# Mutating a nanobody against an anti-sigma factor antagonist

The target is an anti-sigma factor antagonist from an Acidobacteriota bacterium, possibly a single domain of the full protein.

Target sequence: MMQLEIGEKADVRIVRVKEAKLTYPNLSAFFAEVRQLVEGGTRKLLIDLSAVTYIDSASIGCLMDIYRLMQDRGGAVKLAGVQPRVETMISMTGVHKLIDLHREEGTALEAFGPAGGGKKKGKADA

The binder is a 125-residue nanobody (VHH), numbered sequentially along its chain.

Starting sequence: QVQLVESGGGSVQAGGSLRLSCAASGQTVSRLIVGWFRQAPGKEREGVAALKAALDITYYADSVKGRFTVSLDNAKNTVYLQMNSLKPEDTALYYCAALSSNYPITPKPEEYDYWGQGTQVTVSA

Co-folded model of the target and the binder:
């Protein structure tokens, strides 16, 4: 079973990936947990990747499927704790243009703030 | 390399049903996104349905929701499109197409890498 820790701060649901690698064998379980949260009403989703040092192409595709799930429900997803190597891998696919990446959880939470989560820091285009 | 062979097309009266099959070889469908597309004369090819088996995600175009269902038989490495309550406007050449499950599910034909030859569906009034 994939190691996830589910938390919440204010109205943001936090899914903490407690695995060093986010890769194909774990994706069905990972996506199923996220789907349950969204079906249960989650509309602001933070995925904490601070323990994650490696991500494969299938997992990046899964993050895009999560993005579409959230967008279809009028919600948003952001990534936090993204380490440099993982950030590089995600950015090579263009996913960062749609999903905000944050090095720190606090910055990601502020992005969901009352001002409508000043979307996309700087000039990053979705 | 993936090869796709569609079958199950034919002629049917409005209100009838058909089941299309997309038999895949070269890769297991559990590693693929399989999409169904159709093209009527004079129109652009459009996405009808898709399945990303690895995540159990499906897509249906608004025009077919509730009437068409995509399904999978892993043992036969085959994806099906069950088409119920067929209408004359469903008349088209139907294609299955495939894309690696490394990508997100998509209805866009230009994103699919492998294509079948097509099977004709004709729905008479």
């Amino acid at each position: 079973m994939m190691q996830l820790e589910i938390g919440e701060k204010a109205d943001v649901r936090i899914v903490r990936v407690k695995e060093a690698k986010l890769t194909y064998p774990n994706l069905s379980a990972f996506f199923a947990e996220v789907r349950q949260l969204v079906e249960g009403g989650t509309r602001k989703l933070l995925i904490d990747l601070s323990a994650v040092t490696y991500i494969d192409s299938a997992s990046i595709g899964c993050l895009m499927d999560i993005y579409r799930l959230m967008q279809d429900r009028g919600g948003a997803v952001k990534l936090a704790g993204v380490q440099p190597r993982v950030e590089t891998m995600i950015s090579m696919t263009g996913v960062h243009k749609l999903i905000d990446l944050h090095r720190e959880e606090g910055t990601a939470l502020e992005a969901f703030g009352p001002a409508g989560g000043g979307k996309k820091k700087g000039k990053a285009d979705a | 390399q993936v090869q796709l062979v569609e079958s199950g097309g034919g002629s049917v009266q409005a209100g009838g049903s058909l089941r299309l099959s997309c038999a895949a070889s070269g890769q297991t469908v559990s590693r693929l996104i399989v999409g169904w597309f159709r093209q009527a004369p004079g129109k652009e090819r459009e996405g009808v349905a898709a399945l990303k088996a690895a995540l159990d995600i499906t897509y249906y175009a608004d025009s077919v929701k509730g009437r068409f269902t995509v399904s999978l038989d892993n043992a036969k490495n085959t994806v099906y499109l069950q088409m119920n309550s067929l209408k004359p406007e469903d008349t088209a050449l139907y294609y299955c197409a495939a894309l690696s499950s490394n990508y997100p599910i998509t209805p866009k034909p230009e994103e699919y890498d492998y294509w079948g030859q097509g099977t004709q569906v004709t729905v008479s009034a």

The site is a helical surface that includes target Y24, L27, F31 and R35 in one stretch, and S57, A58, C62, M64 and D65 in another. All structures and outcomes here are computed predictions about the interface, not measurements. Each candidate is compared with the parent sequence, the best design up to that point.

## Candidate 1: Y103N

Binder Y103, in CDR3, only grazes target G61 and D65. In binding terms, the Y103N variant is predicted to be severely impaired. It cannot be placed reliably on the target. Such light contacts hardly explain the loss, so the aromatic ring may instead support the loop's shape.

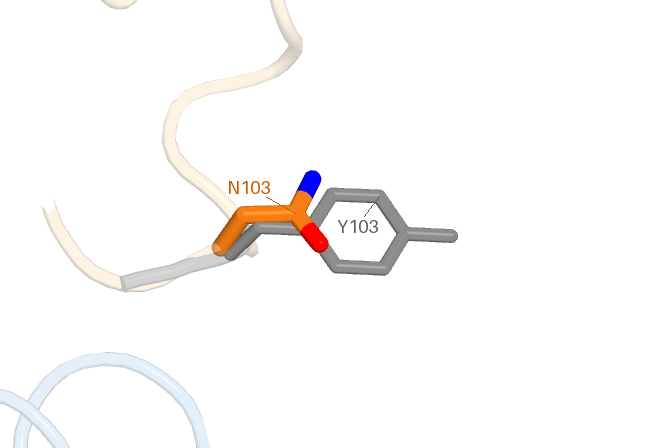
Y103N, with the old side chain gray and the new one orange; target residues, blue in these close-ups, are too distant to appear here. Only one of the repeated predictions is pictured each time, with dashes for its possible hydrogen bonds; the description keeps to bonds found in a majority of the models.

## Candidate 2: S30K and R31G

In CDR1, S30 brushes target Y24 and R31 rests against it. The upshot of mutating both is poorer predicted binding. K30 still only brushes Y24, while G31 has no lasting contact. Binder L55 also loses its packing against target D65, and binder N102 its hydrogen bond to the target A58 backbone. Removing arginine's long side chain is a plausible cause, but the mutations are not tested separately.

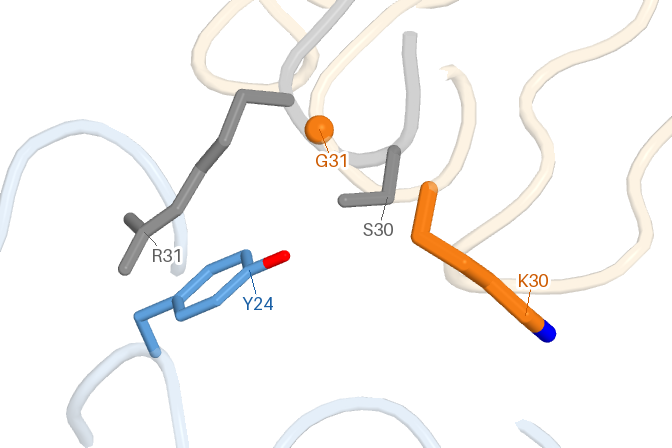
S30K and R31G beside target Y24.

## Candidate 3: S101N

S101, in CDR3, lightly touches target Y24. Against the parent sequence, the S101N variant is predicted to bind more weakly. The larger asparagine skims target Y24 and A58 without making a firm contact, which leaves the decline unexplained.

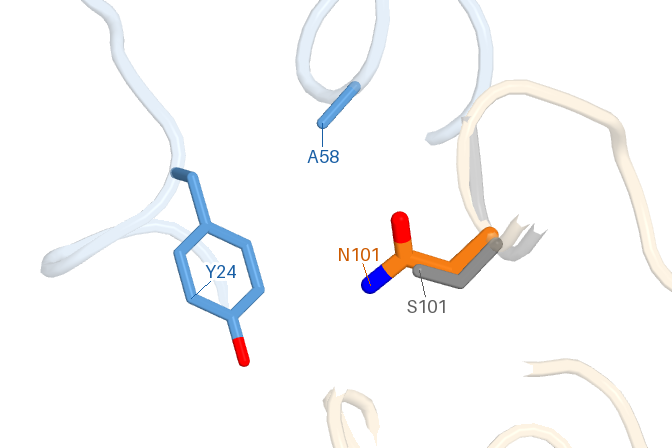
S101N with target Y24 and A58.

## Candidate 4: A54L and S101N

Here S101N, at the position skimming target Y24, is paired with a mutation of CDR2 residue A54, which just reaches target Y24 and S28. Predicted binding is improved, and both mutations enter the parent sequence.

L54 packs against target Y24 and L27, with a backbone hydrogen bond to S28, while N101 again makes only light contact. Because S101N alone is unfavorable, the gain probably comes from leucine covering a hydrophobic patch that alanine is too short to fill.

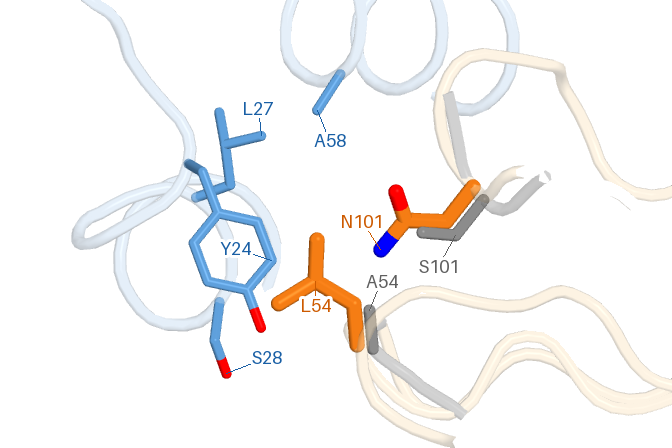
A54L and S101N with target Y24, L27, S28 and A58.

## Candidate 5: E111A

E111, in CDR3, has no persistent contact with the target. The E111A variant is expected to bind worse than the parent sequence. Alanine makes no lasting contact either, so any cause is presumably indirect, such as a change in charge or loop conformation.

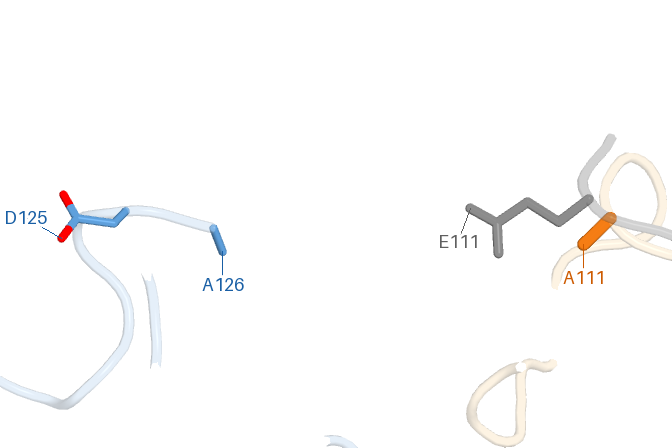
E111A with target D125 and A126.

## Candidate 6: S30N and I57A

Binder S30 grazes target Y24, and binder I57, in CDR2, lies against target F31 and D65. Relative to the parent sequence, the double variant has weaker predicted binding. N30 keeps the light contact, but A57 merely brushes target R35. Binder I105 trades a backbone hydrogen bond to target R68 for packing against it. Uncovering the target F31 ring is the likeliest cost, although S30N may contribute.

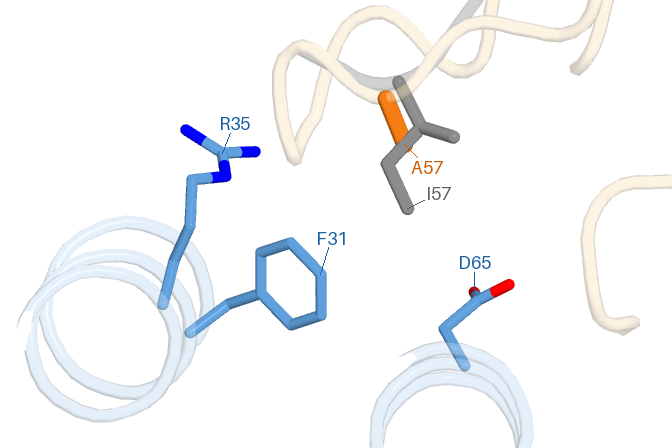
I57A with target F31, R35 and D65.

## Candidate 7: P104H

P104, in CDR3, sits against target M64. Binding is predicted to be impaired in the P104H variant. Histidine keeps the M64 contact and both packs against and hydrogen-bonds to target R68, while binder I105 loses its backbone bond to that arginine. The added contacts may not compensate for losing proline's ring, which restrains the loop backbone.

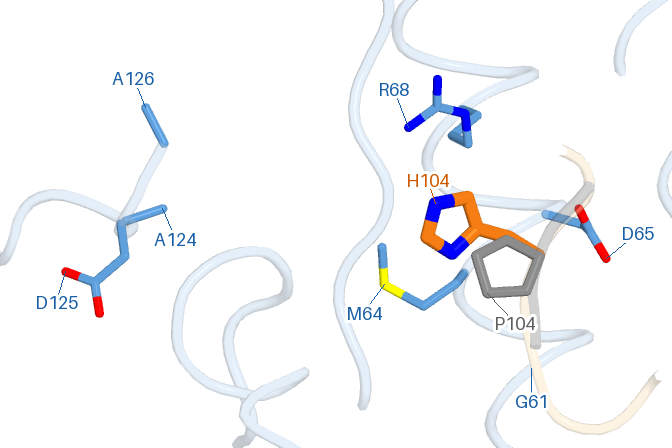
P104H with nearby target residues, including G61, M64, D65 and R68.

## Candidate 8: P107I

P107, further along CDR3, makes no sustained contact with the target. The P107I variant is predicted to bind better and becomes the parent sequence. Isoleucine also stays out of steady contact, so the interface offers no explanation; the loop may simply settle more favorably.

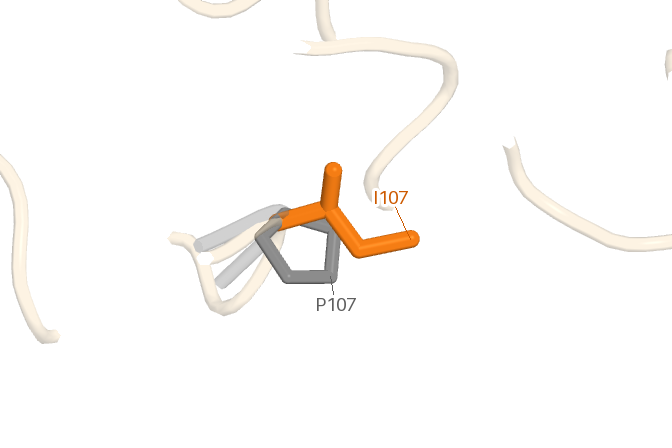
P107I, with no target residue near enough to draw.

## Candidate 9: P104E

Glutamate now replaces the proline that rests on target M64. Compared with the parent sequence, this variant is predicted to bind far more weakly. E104 still packs against M64, so that contact alone is not enough. Like histidine, glutamate probably loosens the loop, and its negative charge near target D65 could add a further penalty.

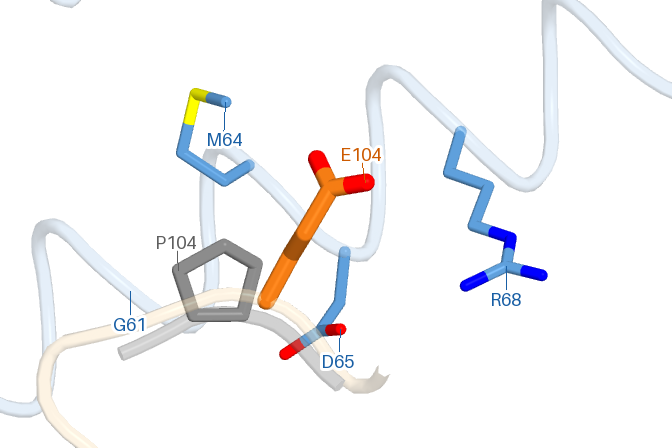
P104E with target G61, M64, D65 and R68.

## Candidate 10: I105L

I105, in CDR3, hydrogen-bonds through its backbone to target D65 and R68. Predicted binding is improved with I105L, which is carried forward. L105 retains only the bond to D65, while binder S30 gains a backbone hydrogen bond to target Y24. That distant change suggests a small shift in how the nanobody sits, though the contacts do not show why leucine is preferred.

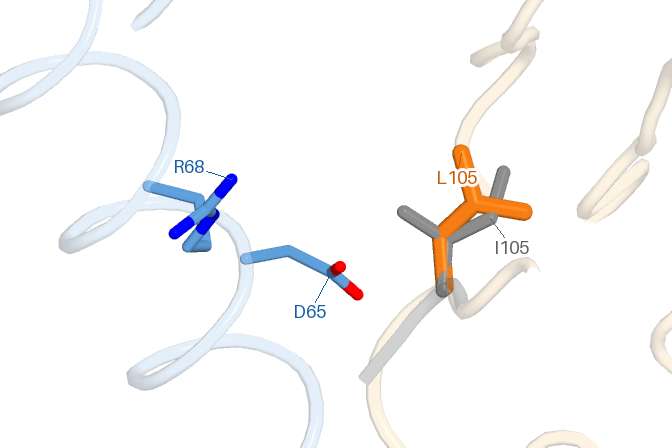
I105L with target D65 and R68.

## Candidate 11: L54I

Binder L54 nestles against target Y24 and L27. The result of substituting its isomer is worse predicted binding. I54 keeps Y24 but no longer packs against L27. Isoleucine branches closer to the backbone than leucine does, and that shape probably fits the patch less well despite similar hydrophobicity.

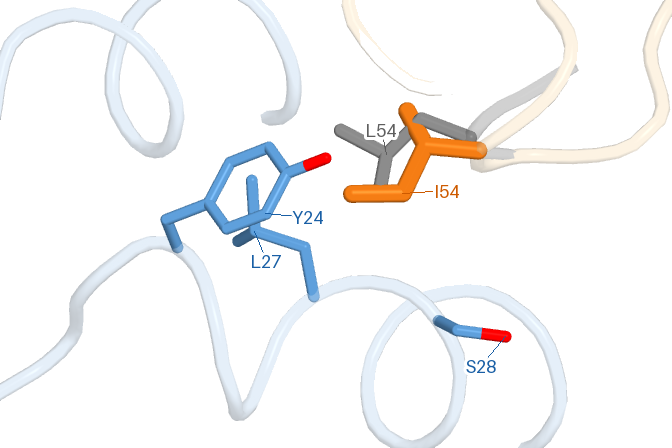
L54I with target Y24, L27 and S28.

## Candidate 12: D56N and P104I

The backbone of D56, in CDR2, hydrogen-bonds to target R35, and binder P104 contacts target M64. Against the parent sequence, the double variant is predicted to bind far more weakly. No dependable binding arrangement emerges. Removing a negative charge near R35 and removing the proline could each matter, and their effects cannot be separated.

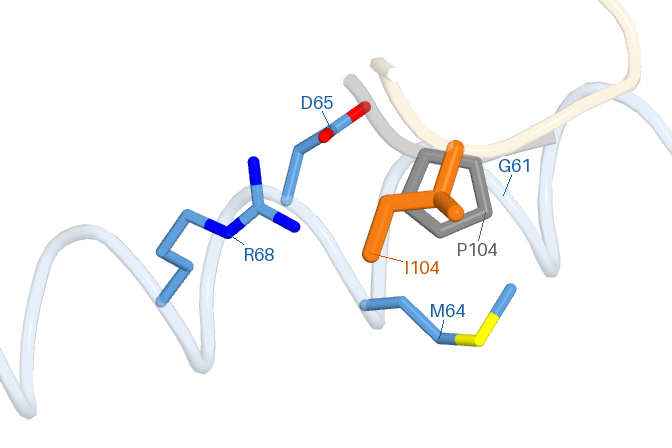
P104I with target G61, M64, D65 and R68.

## Candidate 13: L55I and P104L

L55, in CDR2, fits among target L27, F31, C62 and D65, with its backbone hydrogen-bonded to R35; binder P104 meets target M64. Predicted binding is severely impaired when both are mutated. The variant's position on the target is uncertain. Both replacements are hydrophobic, which suggests that shape or backbone restraint matters at one or both positions.

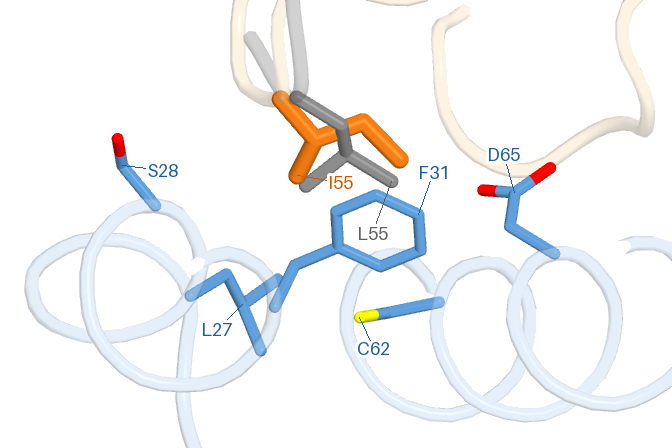
L55I with target L27, S28, F31, C62 and D65.

## Candidate 14: N102L

N102, in CDR3, lies against target S57 and A58. The N102L variant is expected to bind the target worse. Leucine contacts target Y24 and A58, giving up S57. Binder N101 now also packs against Y24, and binder S30 loses its backbone bond there. The smaller, polar asparagine seems better suited to the surface around target S57.

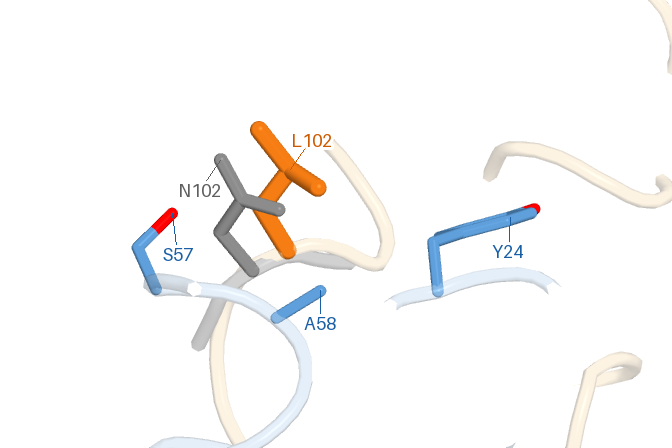
N102L with target Y24, S57 and A58.

## Candidate 15: R31H and L105S

Binder R31 leans on target Y24, and the L105 backbone bonds to target D65. Beside the parent sequence, this double variant has much weaker predicted binding. H31 both packs against and hydrogen-bonds to Y24. S105 makes backbone bonds to target D65 and R68, plus a side-chain bond to D65. These contacts do not explain the loss, and neither mutation can be singled out. New hydrogen bonds need not help, since polar groups must shed water to form them.

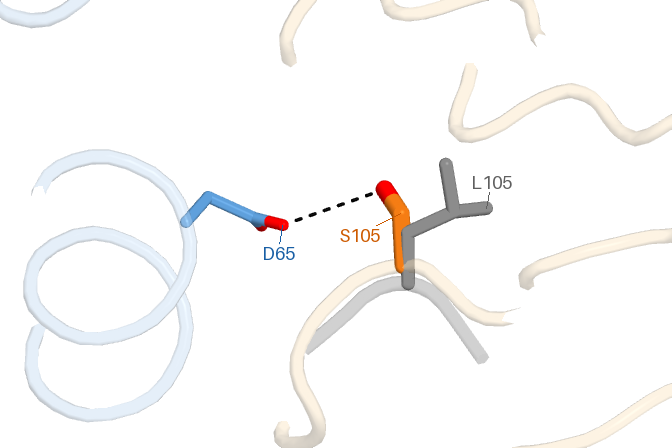
L105S with target D65.

## Candidate 16: L54V and L105F

Binder L54 covers target Y24 and L27, while L105 bonds through its backbone to target D65. Binding is predicted to be greatly impaired in this variant. V54 keeps both packing partners and forms a backbone-to-backbone hydrogen bond with target S28. The F105 backbone bonds to target D65 and R68, but binder N102 loses its packing against target A58. Valine's isoleucine-like branching or phenylalanine's bulk may disturb the fit.

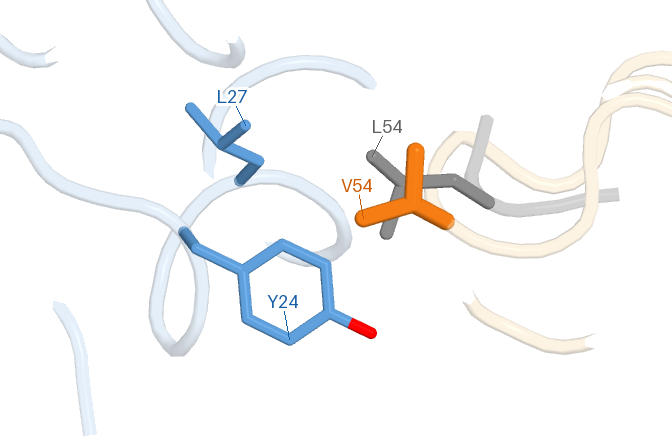
L54V with target Y24 and L27.

## Candidate 17: L55H

This candidate changes only L55, which lies among target L27, F31, C62 and D65 and makes a backbone bond to R35. The outcome is far worse predicted binding. No reliable complex is modelled. Histidine's flat, polar ring probably cannot substitute for leucine in this largely hydrophobic pocket.

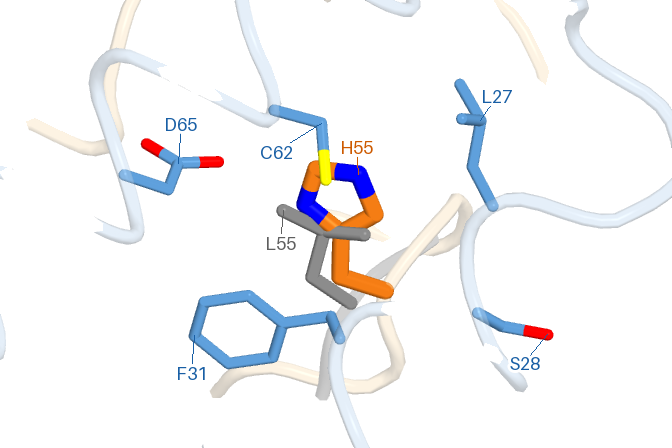
L55H with target L27, S28, F31, C62 and D65.

## Candidate 18: R31K and D56G

Binder R31 contacts target Y24, and the D56 backbone bonds to target R35. Against the parent sequence, the double variant is predicted to bind much more weakly. It finds no well-defined position on the target. Lysine preserves the charge but lacks arginine's flat guanidinium group, while glycine removes a charge and may loosen CDR2. Either could be responsible.

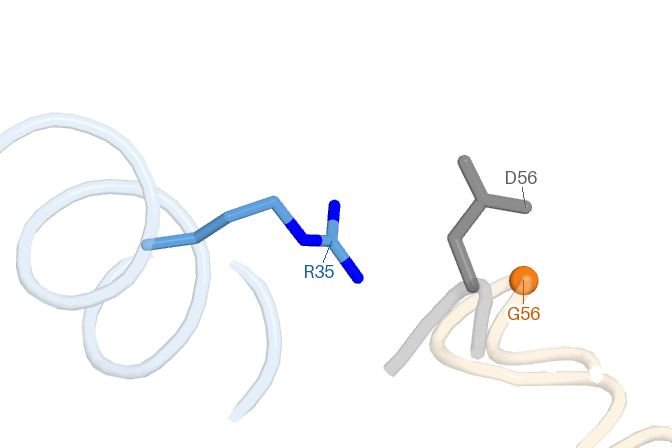
D56G with target R35, the variant superimposed on the parent's pose.

## The resulting design

The best design is candidate 10, carrying A54L, S101N, I105L and P107I. It is predicted to bind far better than the starting nanobody, and its interface is modelled with confidence.

Final sequence: QVQLVESGGGSVQAGGSLRLSCAASGQTVSRLIVGWFRQAPGKEREGVAALKALLDITYYADSVKGRFTVSLDNAKNTVYLQMNSLKPEDTALYYCAALSNNYPLTIKPEEYDYWGQGTQVTVSA

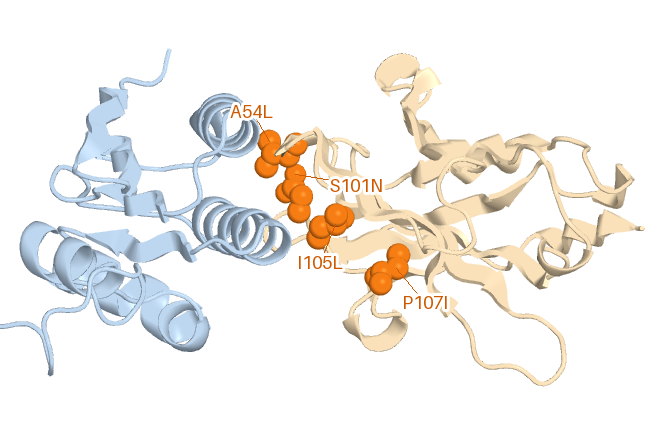
The whole final complex, with the target pale blue, the binder pale orange and the side chains that differ from the start as orange spheres.

## What this target wants from a binder

The predictions favor a closely fitted hydrophobic CDR2. Leucine at binder position 54 covers target Y24 and L27, leucine at 55 sits among target L27, F31, C62 and D65, and isoleucine at 57 lies against target F31. Around them, binder K52 forms a salt bridge with target D65, though it is never varied, and the backbones of binder L55 and D56 bond to target R35.

Target Y24 also receives packing from binder R31 and hydrogen bonds from binder N101 and the S30 backbone, although S101N is not a gain on its own. In CDR3, the predictions favor asparagine at 102 against target S57 and A58, proline at 104 against target M64, and leucine at 105, whose backbone bonds to target D65. Binder Y103, I107 and E111 are preferred to the alternatives tried despite little or no direct contact.

The changes to avoid, on these predictions, are early-branching side chains at binder position 54, a polar ring at 55, and loss of Y103 or P104. Binder R31, D56 and I57 are also worth retaining, although the evidence comes only from paired mutations. Throughout, side-chain shape and loop geometry appear to count for more than added hydrogen bonds.